The site on this target, a DUF4176 domain-containing protein from Bacilli, poses a mixed chemical problem. Its strands and loops set leucine, valine and tyrosine side chains among glutamates and exposed backbone, so a binder must cover greasy patches without stranding polar groups.

Target: MLLPVGSVVYLIDGNQKLVIVNRGAIVEQEGQEVYFDYLGGIFPEGLNLEQVYYFNQEDIDEVVFEGYHDEEEERVSRLIEKWKNTEGKNLPKGKTSVE

Starting antibody Fv: VH: EVQLVESGGGLVQPKGSLKLSCATSGFKFSVHSMHWVRQAPGKDLEWVARIVTVGYLTATYYAASVKDRITISRDDSQSMLYLEMNSLRSEDTAMYYCVRESLYGNVHPMDFWGQGTTLTVSS VL: EIQMTQTTSSLSASLGDRVTISCRASQDISNYLNWYQQQPDGAVKLLIYYAKNLKSGVPSRFSGSGSGTDYSLTITNLEQEDIATYFCQQGYKSPYTFGGGTKLEIK

This is the structural model for those sequences.
Amino acid sequence: MLLPVGSVVYLIDGNQKLVIVNRGAIVEQEGQEVYFDYLGGIFPEGLNLEQVYYFNQEDIDEVVFEGYHDEEEERVSRLIEKWKNTEGKNLPKGKTSVE
Amino acid sequence: EVQLVESGGGLVQPKGSLKLSCATSGFKFSVHSMHWVRQAPGKDLEWVARIVTVGYLTATYYAASVKDRITISRDDSQSMLYLEMNSLRSEDTAMYYCVRESLYGNVHPMDFWGQGTTLTVSS
Amino acid sequence: EIQMTQTTSSLSASLGDRVTISCRASQDISNYLNWYQQQPDGAVKLLIYYAKNLKSGVPSRFSGSGSGTDYSLTITNLEQEDIATYFCQQGYKSPYTFGGGTKLEIK
């Protein structure tokens, strides 16, 4: 279900391409611990610690490029899904937009 | 309740050194990026430095006016932020604020400020 | 470096009034614009983030508007506690510059 690291996407109402650099991020948002499916950087620069983006699958408008995947990637994706349905079940999803 | 308490300000001679501290409490310090912001008497607020934390990655950024003279650092085990200042000049005279950054949607405003500590550089 | 300009440095108004404080950026900052209130004793707090979003606990008489290079803070029904200096700040690109401030005084 999750897109692989290296995937390039547009977000809903966004005009900036993002590249997925990490998956399954847990952060504090407005005083609450939350889960995000993805951590992205601006395409094509990649990760810039001054400007990172957290978002979820439901925030994606278009998948421009699906990243490399093989059996190793698929196994990690299944582990993340298992975590979401067990230890992460009660952790709210973070909000990508302030609007 | 979020608290940020600056200390270590005082009177220093030109070319001297000083280390400011900020004791934090009431939030999980280790997951928050932090800033120092200063204000000279009667002047604008001026951003000085930022220490970014994203996961296990850390990076530091500085205003051009203080680059190479100032070091921002943190001690997550003690929930402390620091600003080490060397080669001090008269223009460094200011109130120095410890400032917390938080995630709101995908923006990172400076959402809590300490009361400030005053640095005075005199001859 | 992005310059932030608040052309009005001082503003006088009466209790209950509506006031608007302007802020202009030297380039498009894509709504990465925050407003801070500095009390006379020096205490600073965030009022508005991302141009128009009110921080939790800030009275609804505060509001933000604008886009691109031109932004404003509006305060309605002025109260005594609103005596302060108001700063805009861009969070778009380092260095994260502040406007010169607008000092609000109540007659």

Structures and outcomes alike are computed, not measured, with each effect judged by comparing predicted interfaces. Numbering runs sequentially along each chain rather than by an antibody scheme. Binder residues are marked heavy or light, and unmarked residues are the target's.

Initially, CDR-H2 gathers around Leu49, while CDR-H3 reaches Gln29, Glu30, Tyr53, Tyr54 and Thr96. The light chain meets Val98 and Glu50. Each trial edits the best design so far, called the working design.

## Trial 1: CDR-H3 and CDR-L2

Heavy G105R with light Y50K ranks lower than the starting design. Heavy Gly105 hydrogen-bonds to Gln29 through its backbone. The arginine instead forms a salt bridge with Glu30 and lies along Lys95 to Val98, close to the like charge of Lys95. Light Lys50 gives up the tyrosine's packing on Val98, and heavy Asn106 loses hydrogen bonds to Tyr54 and Thr96. Either edit could be responsible.

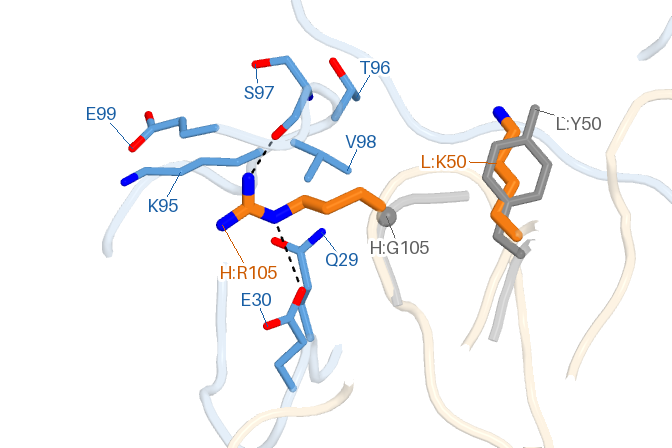
Heavy G105R and light Y50K appear near Glu30, Lys95 and Val98, with old side chains gray, new ones orange and target residues blue. Each close-up shows one of several predicted models, with close polar atoms joined by dashes; the description keeps to bonds found in a majority of the models.

## Trial 2: CDR-L3

Light S94F reduces predicted binding. The serine only grazes Glu50, whereas phenylalanine packs against it, and the hydrogen bond from light Tyr96 to Glu50 disappears. A bulky ring probably interferes with the carboxylate's polar partners.

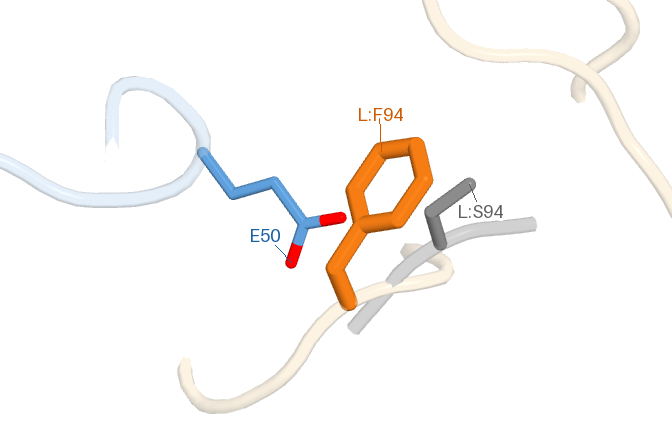
Light S94F is shown beside Glu50.

## Trial 3: CDR-H3 and CDR-L1

With heavy N106Q and light Y32F, predicted affinity decreases. Heavy Asn106 rests against Tyr53 and Tyr54 and hydrogen-bonds to the backbones of Tyr54 and Thr96. Glutamine keeps the Tyr54 bond but loses the tyrosine packing and merely packs against Thr96. Light Phe32 loses a faint contact with Tyr53. The longer amide may fit poorly, though the edits are not separated.

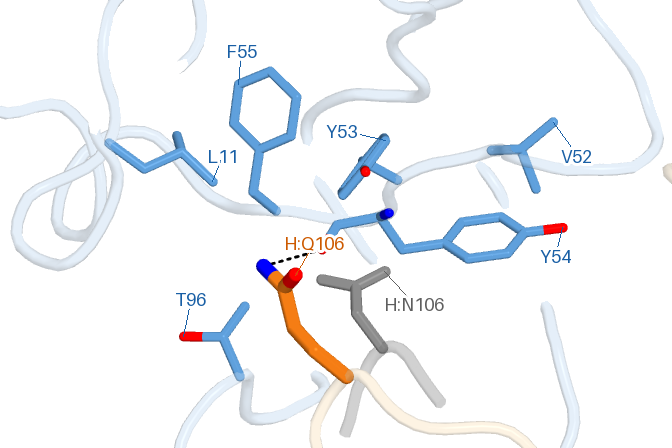
Heavy N106Q is shown among Tyr53, Tyr54 and Thr96.

## Trial 4: CDR-H2 and CDR-H3

Heavy A59V with heavy N106Q ranks far lower. No reliable binding arrangement emerges, so the new contacts are unknown. Heavy Ala59 sits against Leu49 in the working design, where a branched valine might crowd the fit, but neither edit is tried alone.

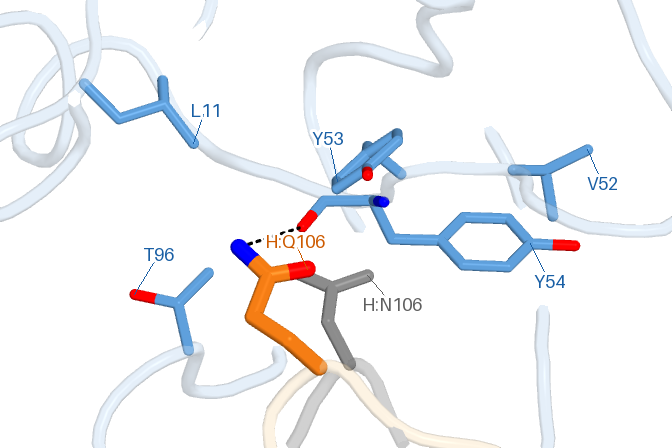
Heavy N106Q is drawn with Val52, Tyr53, Tyr54 and Thr96.

## Trial 5: CDR-L2

Predicted binding is reduced by light Y50L. The tyrosine lies against Val98, while leucine finds no lasting contact. Hydrogen bonds from heavy Asn106 to Thr96 and from light Tyr96 to Glu50 also go. Hydrophobic character alone seems unable to replace the ring's reach and flat face.

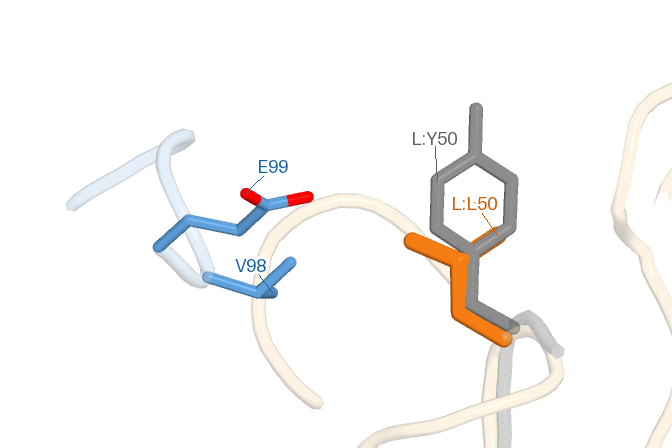
Light Y50L is shown near Val98 and Glu99.

## Trial 6: Light framework and CDR-L2

Combining light Y49D with light Y50L sharply decreases predicted affinity. Both tyrosines cover Val98 in the working design, and the variant cannot be placed with confidence. Since light Y50L alone costs less, the aspartate appears to add harm, plausibly by putting a charge against a nonpolar side chain.

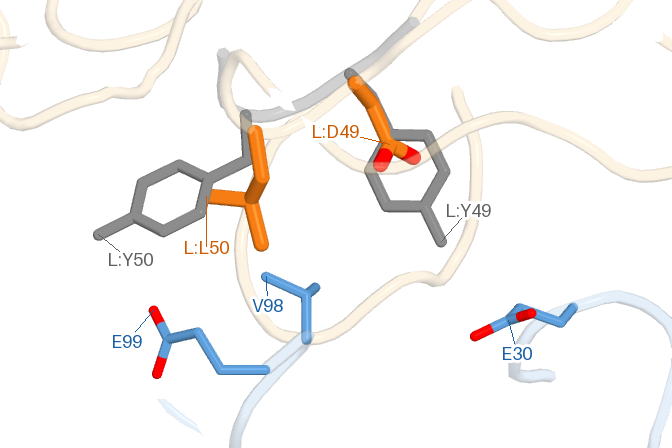
Light Y49D and Y50L are laid onto the earlier design's pose, near Glu30, Val98 and Glu99.

## Trial 7: CDR-H2

Heavy Y56G improves predicted binding. Neither tyrosine nor glycine holds a steady contact with the target, but elsewhere heavy Arg50 gains a salt bridge to Glu50. Glycine may let the loop settle differently, an indirect effect that the contacts cannot establish. The edit is carried into the working design.

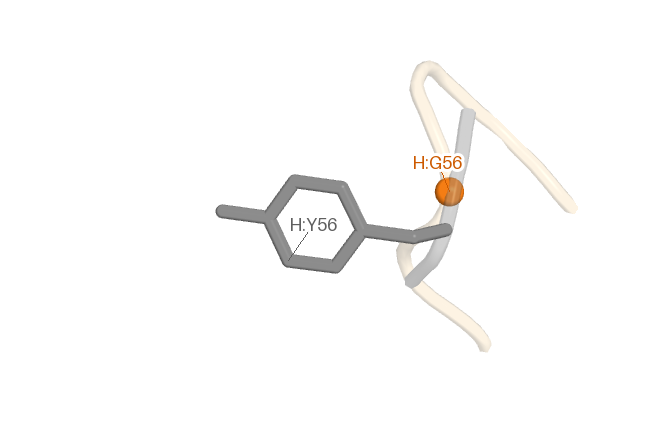
Heavy Y56G is shown with no target residue near enough to draw.

## Trial 8: CDR-H3

Heavy S102M ranks far below the new working design. The serine has no stable target contact, yet with methionine the modelled complex becomes unreliable. A small residue here may help shape the loop for heavy Leu103 through heavy Asn106, which do meet the target.

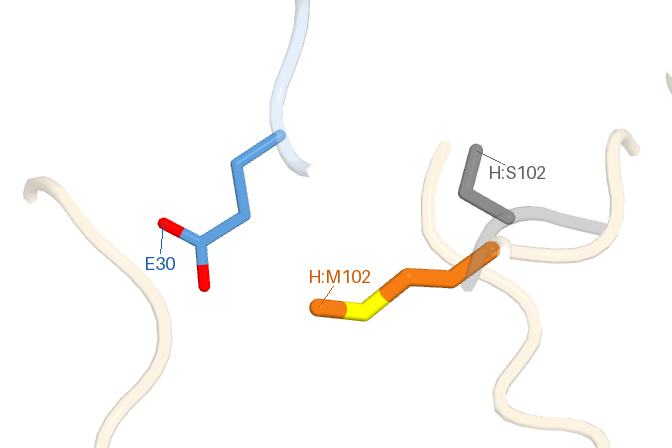
Heavy S102M is shown near Glu30.

## Trial 9: CDR-L3

With light S94Y, predicted affinity decreases greatly. Tyrosine presses against Glu50, which serine only brushes, and Glu50 loses both its salt bridge with heavy Arg50 and its hydrogen bond with light Tyr96. As with phenylalanine, the ring seems to displace better partners, and its hydroxyl does not compensate.

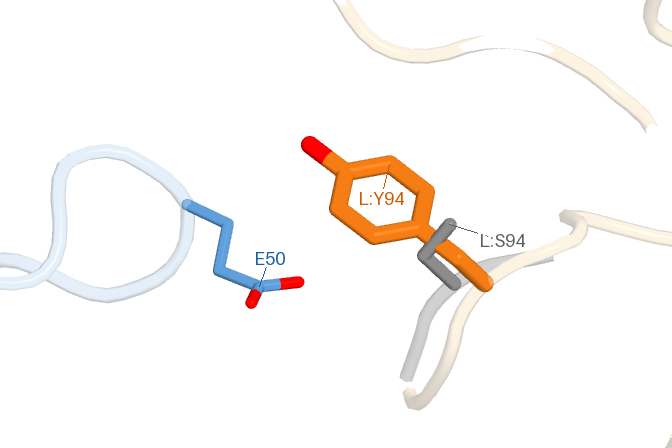
Light S94Y is drawn next to Glu50.

## Trial 10: CDR-L2

Light Y50N ranks lower. Asparagine hardly reaches Val98, against which the tyrosine packs, and the salt bridge from heavy Arg50 to Glu50 is lost. Taken with the leucine result, this suggests that smaller side chains, polar or not, cover the valine poorly.

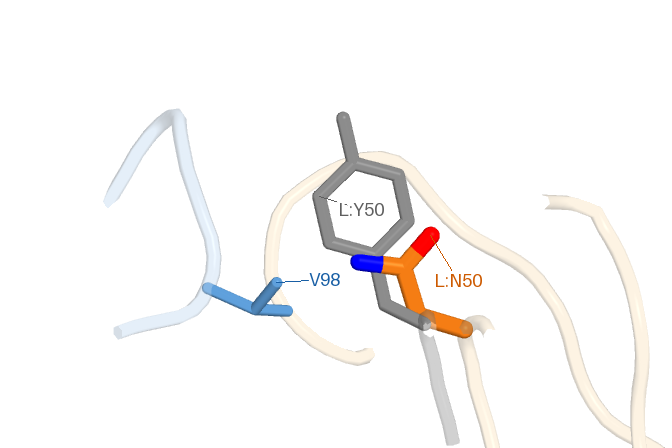
Light Y50N is shown beside Val98.

## Trial 11: CDR-H2 and CDR-H3

Heavy G55L together with heavy S102M strongly reduces predicted binding. Neither original residue touches the target consistently, and the variant has no dependable placement. Heavy S102M does similar damage alone, so this trial says little about the leucine.

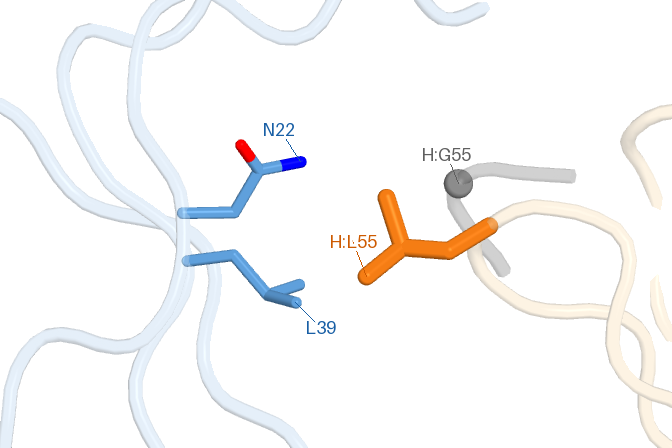
Heavy G55L is shown near Asn22 and Leu39.

## Trial 12: CDR-H3

After heavy V107I, predicted binding is essentially unchanged. Valine and isoleucine both just skim Val98, so the extra carbon apparently finds nothing useful to cover. The working design keeps valine.

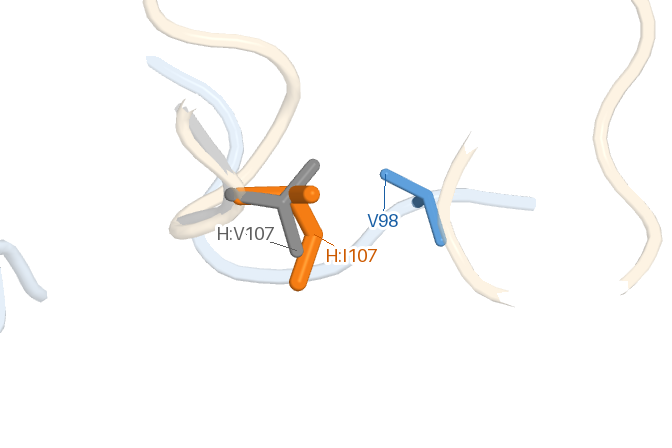
Heavy V107I is drawn with Val98.

## Trial 13: CDR-H3

Heavy G105K brings a large decrease in predicted affinity. Lysine retains glycine's backbone bond to Gln29, adds a backbone bond and a salt bridge to Glu30, and lies against Ser97 and Val98. Heavy Arg100 also pairs with Glu28. However, heavy Asn106 loses its Tyr53 packing and its bond to the Tyr54 backbone, and heavy Arg50 parts from Glu50. As with arginine, a long side chain here may unseat the neighbouring asparagine at a cost that new salt bridges do not repay.

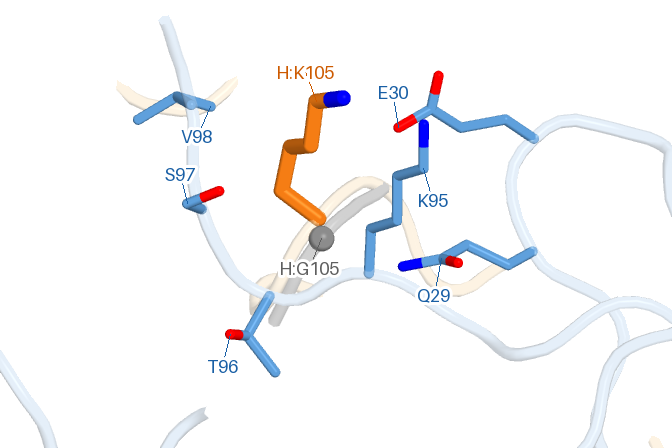
Heavy G105K is shown among Gln29, Glu30, Ser97 and Val98.

## Trial 14: CDR-H2

Heavy G55L with heavy T58I ranks higher. Where glycine has no steady contact, leucine packs against Asn22 and Ala25 on the target's strands. Heavy Ile58, like the threonine, only grazes Leu49, and a salt bridge from heavy Lys28 to Glu33 is lost. The leucine's added packing is a plausible explanation, although its share is not isolated. Both edits join the working design.

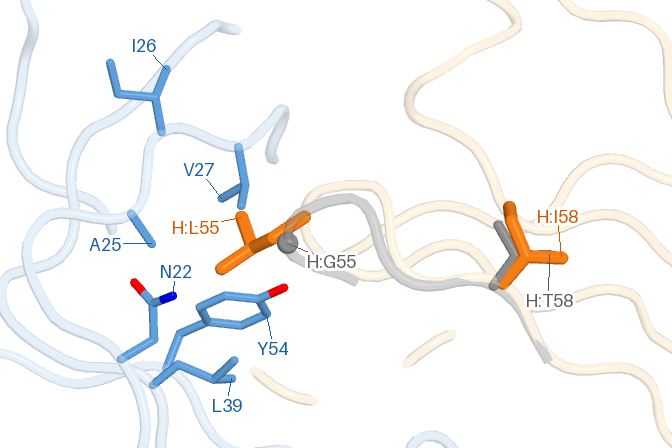
Heavy G55L and T58I are shown with Asn22, Ala25, Val27 and Leu39.

## Trial 15: CDR-H2 and CDR-H3

Predicted binding is greatly reduced by heavy T53V with heavy S102M. Heavy position 53 makes no steady contact before or after, and the methionine just reaches Glu30. Next door, heavy Leu103 gains contact with Val27 but loses its Gln29 packing and its backbone bond with Glu30. This fits a shifted CDR-H3, though heavy T53V may also contribute.

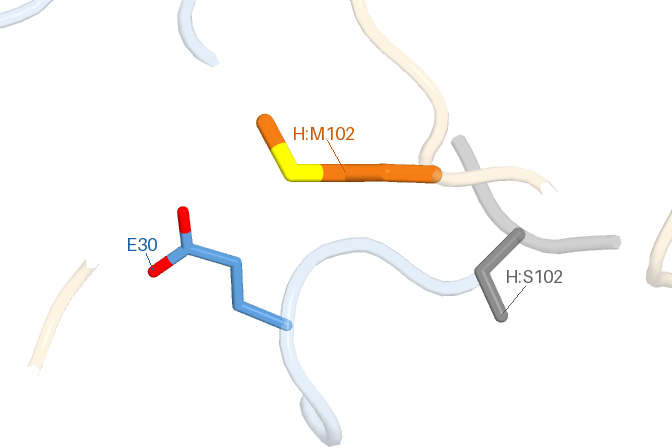
Heavy S102M is drawn beside Glu30.

## Trial 16: CDR-H3 and CDR-L2

Heavy S102M with light N53H ranks much lower. Histidine rests on Val98 as the asparagine does. Methionine, unlike serine, packs against Glu30, but heavy Asn106 loses its hydrogen bonds to Thr96. Every variant carrying heavy S102M fares badly, making it the likelier cause and leaving the histidine's effect unknown.

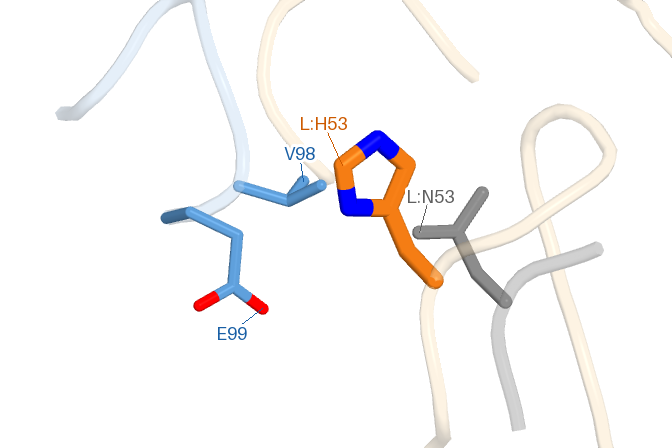
Light N53H is shown near Val98 and Glu99.

## The resulting design

The best design overall comes from trial 14 and carries heavy G55L, Y56G and T58I. It ranks far higher than the start, and its interface is predicted with confidence.

Final sequences: VH: EVQLVESGGGLVQPKGSLKLSCATSGFKFSVHSMHWVRQAPGKDLEWVARIVTVLGLIATYYAASVKDRITISRDDSQSMLYLEMNSLRSEDTAMYYCVRESLYGNVHPMDFWGQGTTLTVSS VL: EIQMTQTTSSLSASLGDRVTISCRASQDISNYLNWYQQQPDGAVKLLIYYAKNLKSGVPSRFSGSGSGTDYSLTITNLEQEDIATYFCQQGYKSPYTFGGGTKLEIK

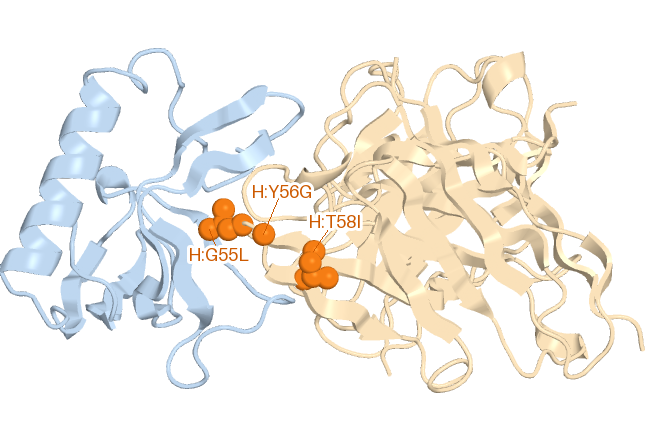
The whole final complex is shown with the target pale blue, the binder pale orange and the side chains that differ from the start as orange spheres.

## What this target wants

The predictions favor a CDR-H3 that keeps its hydrogen bonds to the target's backbone: heavy Leu103 to Glu30, and heavy Asn106 to Tyr54 and Thr96. That appears to call for the short amide at heavy 106, glycine at heavy 105 and a small residue such as serine at heavy 102.

In CDR-H2 they favor aliphatic packing, with heavy Val52, Val54, Leu57 and Ala59 around the target's Leu49. Heavy Leu55, introduced with heavy Ile58, extends this surface to Asn22 and Ala25, and glycine is preferred to tyrosine at heavy 56.

Val98 is best covered by the rings of light Tyr49 and light Tyr50, alongside light Asn53. The glutamates take hydrogen-bond donors in the final model: heavy His32 for Glu28, and light Ser94 and light Tyr96 for Glu50.

The predictions argue against aromatic bulk at light 94, removing the tyrosine rings over Val98, and long side chains at heavy 102 or 105, even where these offer fresh packing or a salt bridge.